Mutating a nanobody against an archease domain

The target is an archease domain-containing protein from the archaeal family Methanoregulaceae. Its binding site consists of a helix bearing both hydrophobic and acidic side chains, together with nearby strands.

Target sequence: MGFTELSHTADVKIQVSAPTLNALFSDAFEALMQVMYGKDRRGGTRREFTLHADNNESLLVDFLSEVLFISEVDGLVFSRADITICREELHAVLDGEPFDPSRHAGGTEVKGISYSGLSISHDTNGYMLDILLDV

Starting nanobody: QVQLVESGGGLVQPGGSLRLSCAASGIIFSTSGAGWYRQAPGKQRELVARSLPSGFLEYADSVKGRFTISRDNDKSTVYLQMNSLKPEDTAVYYCNIGEINRDGYGYSASWGQGTQVTVSS

The two are predicted to dock like this:
């Protein structure tokens, strides 16, 4: 698990490090779900999509925004994302379950994913992400 | 505030066609998710067809090949073309249009009041 919540403000800043771009996106997904719904999330219901963006930062924001939209509209809480990224095209298979107040109500409403302060960097040690969740 | 104007429901014979429309105002439609859900008596509401914010299209297995979702960003309108209608398609159809804001505004969406589609001889 490669994320840390850094400060308590009106927003949540998340830092992620991972050895691959796929793992970076998967850890960002996990961070979003944990902030919103906590750690007790289960499978059973599948959702799937493909998207494209001109760069990795836009691809990540679009991916997380898609997850947020589906979660909110369908009342689903996701436990797993199987992600494949090639040339800024992303395919995702999400697995989750209906929202359960007894397990998922303790989290934070996420209002959006901000481009402000967002960066993905890559060096010989892997990928690093800074991203801001607007809560 | 978001306002929705739904049209196109009604009574049709098996094998017939209907086109549902849902026009939105008060939202940035081009980056919005837009879709159609239905609920038959005694059943849970289910997704019929949806254009995700990215433009990715989803269809329920039961309507693939028969229904087509489309959108006209200039008119802020989502459409559902329903062909080869079956009695099993009888339900109240609901429009959902919503936006996930990238710079500090979250999900902002409305559900339509619903329009009855009845497929009966």
């Amino acid at each position: 698990m490669g994320f840390t919540e850094l400060s308590h403000t009106a927003d949540v800043k998340i830092q992620v490090s991972a050895p691959t771009l796929n793992a970076l996106f998967s850890d960002a997904f996990e961070a979003l779900m944990q902030v919103m719904y906590g750690k007790d999330r289960r499978g059973g219901t599948r959702r799937e999509f493909t998207l494209h963006a001109d760069n990795n930062e836009s691809l990540l924001v679009d991916f997380l925004s898609e997850v947020l939209f589906i979660s909110e509209v369908d009342g689903l809480v996701f436990s797993r994302a199987d992600i494949t990224i090639c040339r800024e095209e992303l395919h995702a298979v999400l697995d989750g379950e209906p929202f359960d107040p007894s397990r998922h109500a303790g989290g934070t409403e996420v209002k959006g994913i901000s481009y402000s302060g967002l960066s993905i960097s890559h060096d010989t040690n892997g990928y690093m992400l800074d991203i801001l969740l607007d809560v | 505030q978001v306002q929705l104007v739904e049209s196109g429901g009604g009574l049709v014979q098996p094998g017939g066609s209907l086109r549902l429309s849902c026009a939105a105002s008060g939202i940035i439609f081009s980056t919005s998710g837009a879709g159609w859900y239905r609920q038959a008596p005694g059943k849970q509401r289910e997704l019929v067809a949806r254009s995700l914010p990215s433009g990715f299209l989803e269809y329920a297995d039961s309507v693939k090949g028969r229904f087509t979702i489309s959108r006209d960003n200039d008119k802020s309108t989502v459409y559902l073309q329903m062909n080869s209608l079956k009695p099993e398609d009888t339900a109240v159809y609901y429009c959902n249009i919503g936006e996930i804001n990238r710079d500090g505004y979250g999900y902002s969406a409305s559900w339509g009041q619903g329009t009855q589609v009845t497929v009966s001889s």

Residues are numbered sequentially along each chain, not by an antibody convention. All structures and outcomes here are computed predictions, untested by experiment.

At the outset, the target's helical Phe69 is surrounded by nanobody Arg50, Leu52 and Pro53 from CDR2 and Ile100 and Tyr107 from CDR3. Nanobody Tyr37 and Arg50 engage target Asp74, Ser54 hydrogen-bonds to target Glu66, and Phe56 rests on target Phe49 and Thr50. Mutations are always in the nanobody, and each mutant is compared with the parent sequence, the best design so far.

If the nanobody undergoes Gly33→Ala/Tyr105→His, its complex is predicted to form far less readily. In the parent, Gly33 of CDR1 grazes target Phe69, and Tyr105 of CDR3 brushes target Lys111, Gly112 and Asp134. The mutant has no reliable binding geometry, which such light contacts do not explain.

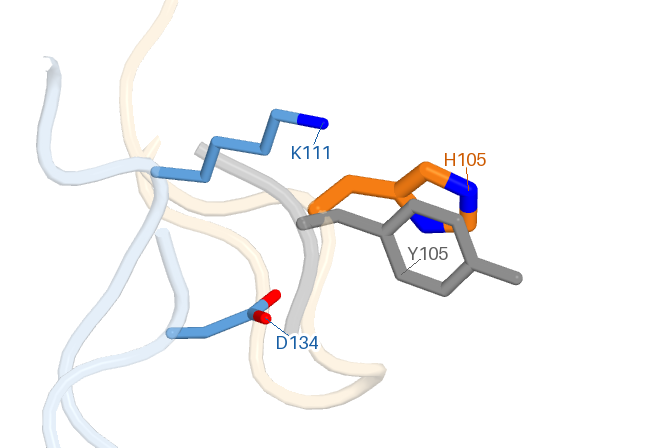
Tyr105→His overlaid on the parent's pose near target Lys111 and Asp134, with the old side chain gray, the new one orange and target residues blue. Here and below, any dashes link polar atoms that lie close in one sampled model; a bond that most other predictions lack is treated as absent in the text.

Relative to the parent sequence, Pro53→Phe/Gly104→Leu greatly weakens the predicted association. Pro53 lies against target Phe69, while Gly104 in CDR3 just reaches target Asp134. Both replacements add bulk and alter backbone flexibility, but the mutant's placement is too uncertain to identify a cause.

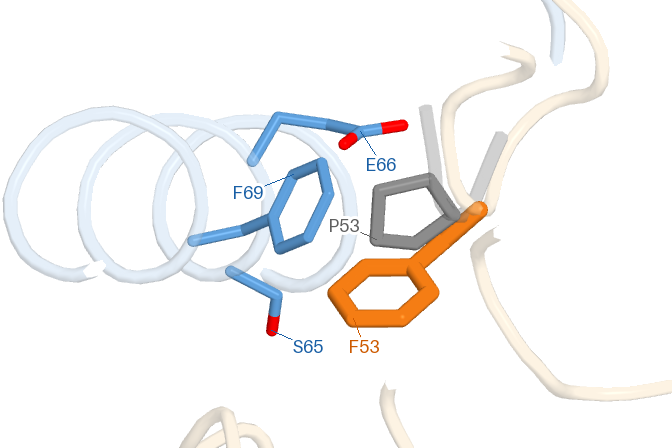
Pro53→Phe beside target Ser65, Glu66 and Phe69.

Phe56→Tyr/Tyr107→Phe is likely to be highly detrimental to binding. It adds a hydroxyl to the ring on target Phe49 and Thr50 and removes one from the ring on target Phe69 and Glu72. Even these conservative changes leave no dependable model of the complex.

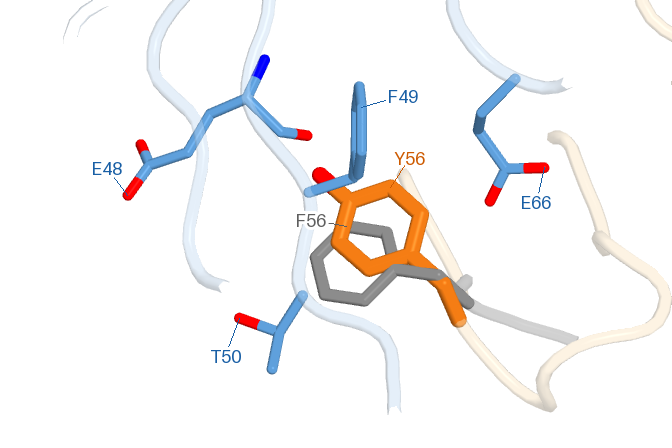
Phe56→Tyr overlaid on the parent's pose near target Glu48, Phe49, Thr50 and Glu66.

With Pro53→Phe/Glu58→Gln, the complex is expected to form much less readily. Besides replacing the proline on target Phe69, this neutralizes a CDR2 residue at the fringe of target Arg47 and Glu48. No clear pose emerges, so the two effects cannot be separated.

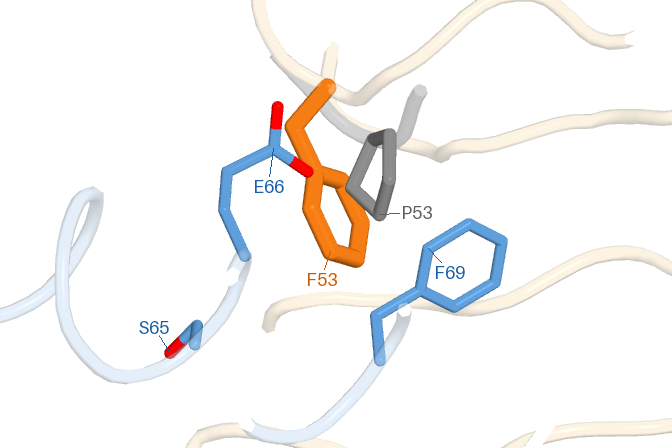
Pro53→Phe with target Ser65, Glu66 and Phe69.

Gly33→Ser/Tyr107→Phe sharply weakens the modelled association. Both positions border target Phe69, one gaining a hydroxyl and the other losing one. A polar group may suit that aromatic surface poorly, although the mutant cannot be placed well enough to tell.

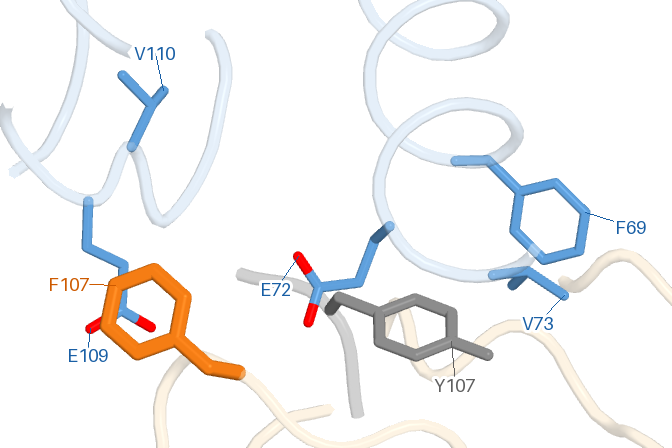
Tyr107→Phe overlaid on the parent's pose near target Phe69, Glu72 and Val73.

Leu52→Met/Ser54→Lys is likely to be detrimental to binding. Leu52 nestles among target Phe49, Glu66, Phe69 and Ile70, and Ser54 bonds to Glu66 through both backbone and side chain. The mutant finds no convincing pose, perhaps because long, flexible residues cannot reproduce that close fit, despite lysine's complementary charge. The starting sequence remains the parent.

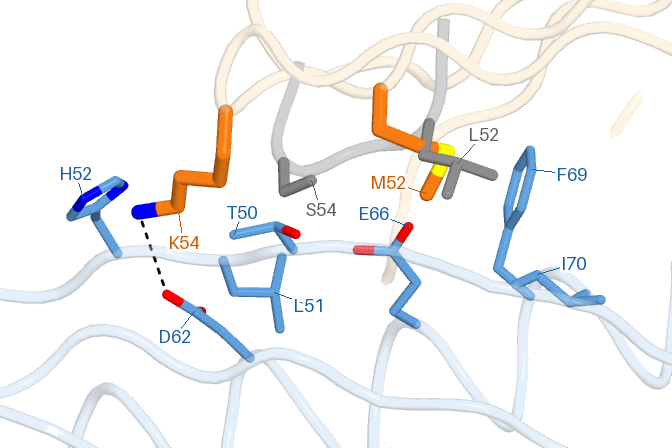
Leu52→Met/Ser54→Lys among target Leu51, Glu66, Phe69 and Ile70.

If the nanobody undergoes Gly104→Leu/Tyr107→Phe, its complex is predicted to form more readily. Phe107 keeps the contacts with target Phe69 and Glu72, reaches Val73, and forms a backbone hydrogen bond with target Lys111. Leu104 only skims target Gly112 and Asp134. A nonpolar ring plausibly suits this patch, but each mutation has fared badly with other partners, so the credit belongs to the pair. Both are carried forward.

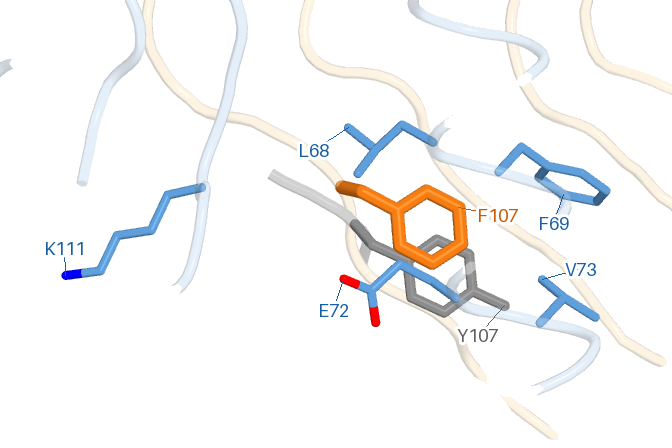
Tyr107→Phe beside target Leu68, Phe69, Glu72, Val73 and Lys111.

Relative to this new parent, Gly33→Ala/Pro53→Phe strengthens the predicted association. Alanine's methyl group turns a glancing touch on target Phe69 into real packing. Phe53 covers target Glu66 and Phe69 and hydrogen-bonds to Glu66 through its backbone, plausibly using the amide hydrogen that proline lacks. Elsewhere, nanobody Phe56 reaches target Glu48, and Arg102 bonds to target Tyr115. Both mutations are kept, and their earlier setbacks suggest that their value depends on the surrounding sequence.

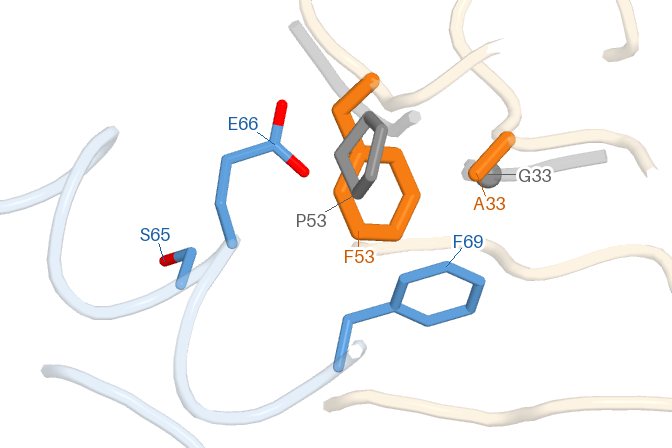
Gly33→Ala/Pro53→Phe beside target Ser65, Glu66 and Phe69.

Ile100→Leu/Ser108→Thr is likely to be beneficial for binding. Ile100, by now resting on target Ser65, gives way to a leucine with no persistent target contact, and position 108 has none before or after. Nanobody Tyr105 gains a backbone hydrogen bond with target Ile113, while Arg102 loses its links to target Asp62 and Tyr115, and Ser54 leaves target Leu51. The benefit may be indirect, through the shape of CDR3. This mutant becomes the parent.

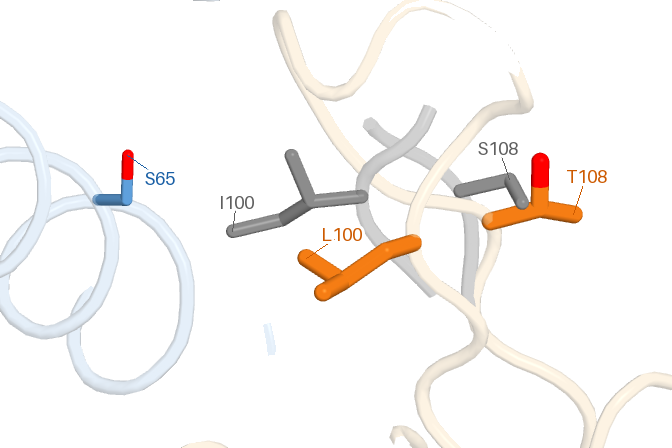
Ile100→Leu/Ser108→Thr with target Ser65.

With Ala33→Leu/Arg50→Leu, the complex is expected to form far less readily. Both original residues touch target Phe69, and Arg50, although near the like-charged target Arg47, forms a salt bridge with target Asp74. Leucine cannot supply that bridge and may be too large at position 33. No credible pose remains.

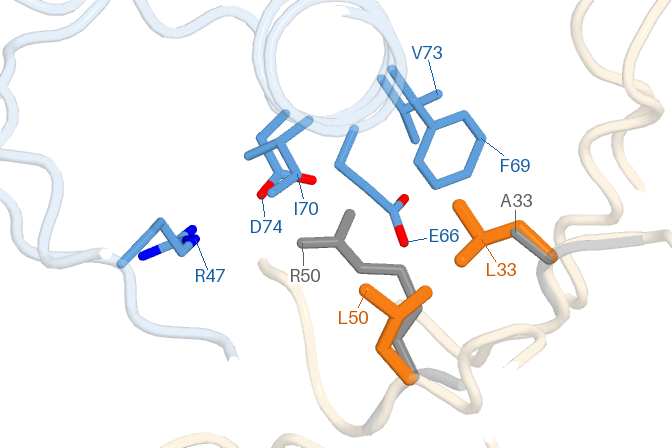
Ala33→Leu/Arg50→Leu overlaid on the parent's pose near target Arg47, Phe69 and Asp74.

Arg50→Tyr/Phe56→Leu greatly weakens the computed association. Tyrosine removes the charge facing target Asp74, and leucine replaces the flat ring lying across target Glu48, Phe49 and Thr50. Either loss could explain why the mutant has no well-defined placement.

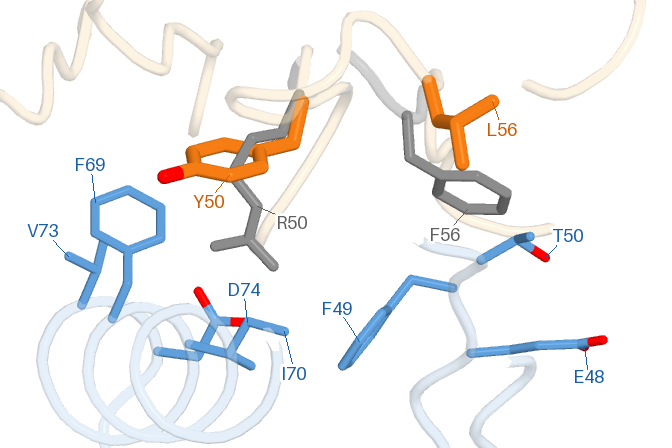
Arg50→Tyr/Phe56→Leu overlaid on the parent's pose near target Phe49, Thr50, Phe69 and Asp74.

Arg50→Tyr/Phe56→Trp is likely to be very harmful to binding. Again the complex cannot be modelled with assurance. A larger aromatic facing the target's Phe49 strand thus offers no rescue, which casts suspicion on the shared loss of Arg50 without clearing either replacement at position 56.

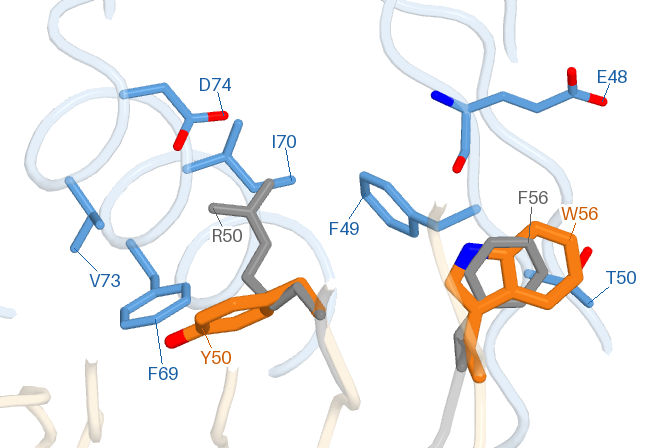
Arg50→Tyr/Phe56→Trp overlaid on the parent's pose near target Phe49, Thr50, Phe69 and Asp74.

If the nanobody undergoes Phe53→Ser/Ser54→Ile, its complex is predicted to form much less readily. The changes remove the ring covering target Glu66 and Phe69 and the hydroxyl that bonds to Glu66. The pose becomes uncertain, consistent with CDR2 needing a hydrophobic residue followed by a small polar one.

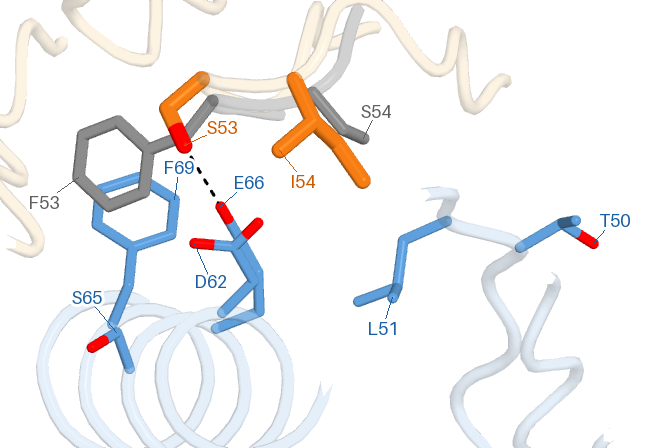
Phe53→Ser/Ser54→Ile near target Leu51, Ser65, Glu66 and Phe69.

Relative to the parent sequence, Phe53→Trp/Phe107→Leu markedly weakens the modelled association. Trp53 spreads over target Ser65, Glu66 and Phe69 but lacks the backbone bond to Glu66. Leu107 retains target Leu68 and Phe69 and bonds to the Lys111 backbone, yet loses Glu72. Nanobody Tyr105 comes to rest on target Asp134 and gives up its bond with Ile113. The altered side-chain sizes may shift both loops away from their preferred hydrogen bonds.

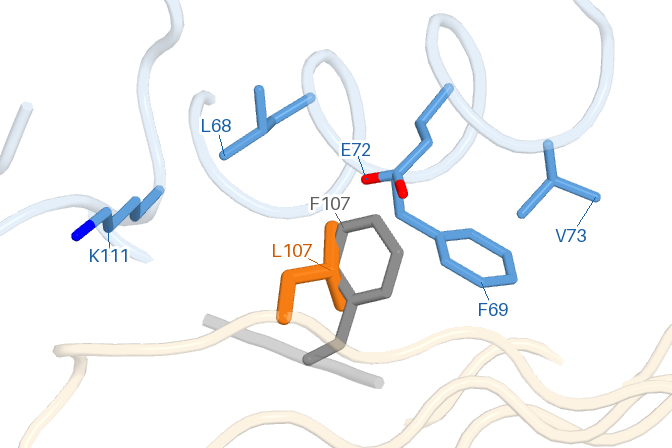
Phe107→Leu beside target Leu68, Phe69, Glu72, Val73 and Lys111.

Leu100→Lys/Tyr105→Ser is likely to favor binding. Position 100 still makes no lasting target contact. Ser105 gives up tyrosine's packing against target Ile113 and Ser114 but preserves the backbone hydrogen bond with Ile113, suggesting that the ring is dispensable here. The contacts do not explain the gain. Both mutations enter the parent sequence.

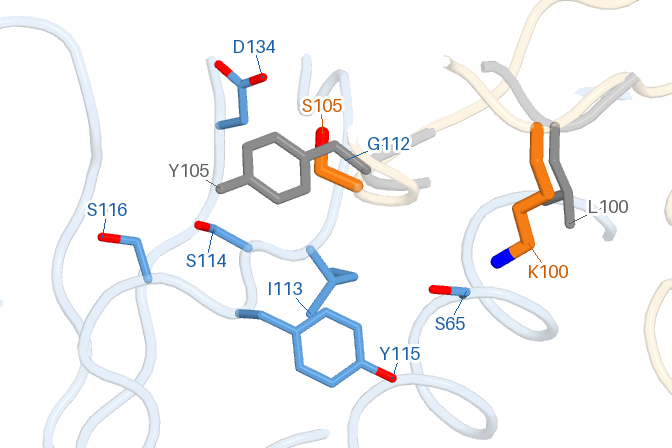
Leu100→Lys/Tyr105→Ser with target Ser65, Ile113, Ser114 and Asp134.

With Arg50→Lys/Ser54→Asp, the complex is expected to form far less readily. Lys50 maintains the salt bridge to target Asp74 but no longer lies against Phe69. Asp54 abandons target Leu51 and Glu66 and bonds instead to the backbone of target His52, while nanobody Phe53 also loses its hold on Glu66. Repulsion between the carboxylates is a plausible cause, and keeping a positive charge at position 50 is not enough to save this pair.

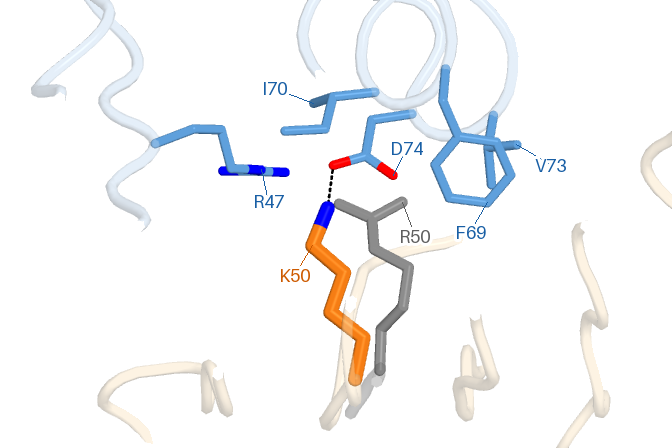
Arg50→Lys near target Arg47, Phe69 and Asp74.

The best design therefore carries Gly33→Ala/Pro53→Phe/Ile100→Lys/Gly104→Leu/Tyr105→Ser/Tyr107→Phe/Ser108→Thr. It is predicted to bind far better than the starting nanobody, with a confidently modelled interface.

Final sequence: QVQLVESGGGLVQPGGSLRLSCAASGIIFSTSAAGWYRQAPGKQRELVARSLFSGFLEYADSVKGRFTISRDNDKSTVYLQMNSLKPEDTAVYYCNIGEKNRDLSGFTASWGQGTQVTVSS

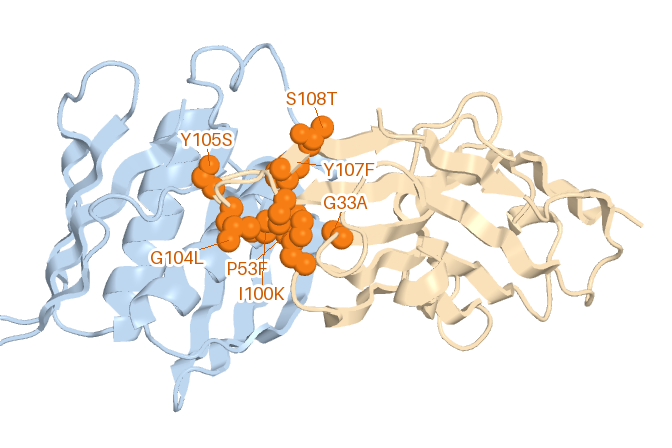
The whole final complex, with the target pale blue, the nanobody pale orange and side chains that differ from the start as orange spheres.

The predictions favor a binder that encloses target Phe69 with closely fitted, mostly nonpolar side chains: a small Ala33, an aliphatic Leu52, and phenylalanines at 53 and 107. Nanobody Phe56 covers the target's Glu48 to Thr50 strand, and framework Tyr37 and Trp111 cover target Val73. Around this core they favor specific polar partners: Tyr37 and Arg50 for target Asp74, the small neutral Ser54 and the backbone of Phe53 for target Glu66, and the backbone of residue 105, where serine suffices, for target Ile113.

They disfavor replacing Arg50, Ser54 or Phe56, putting leucine at 33, and resizing the rings at 53 and 107. Because every mutation came paired with another, these preferences are inferences, and a change that is predicted to hurt in one sequence may be part of a gain in another.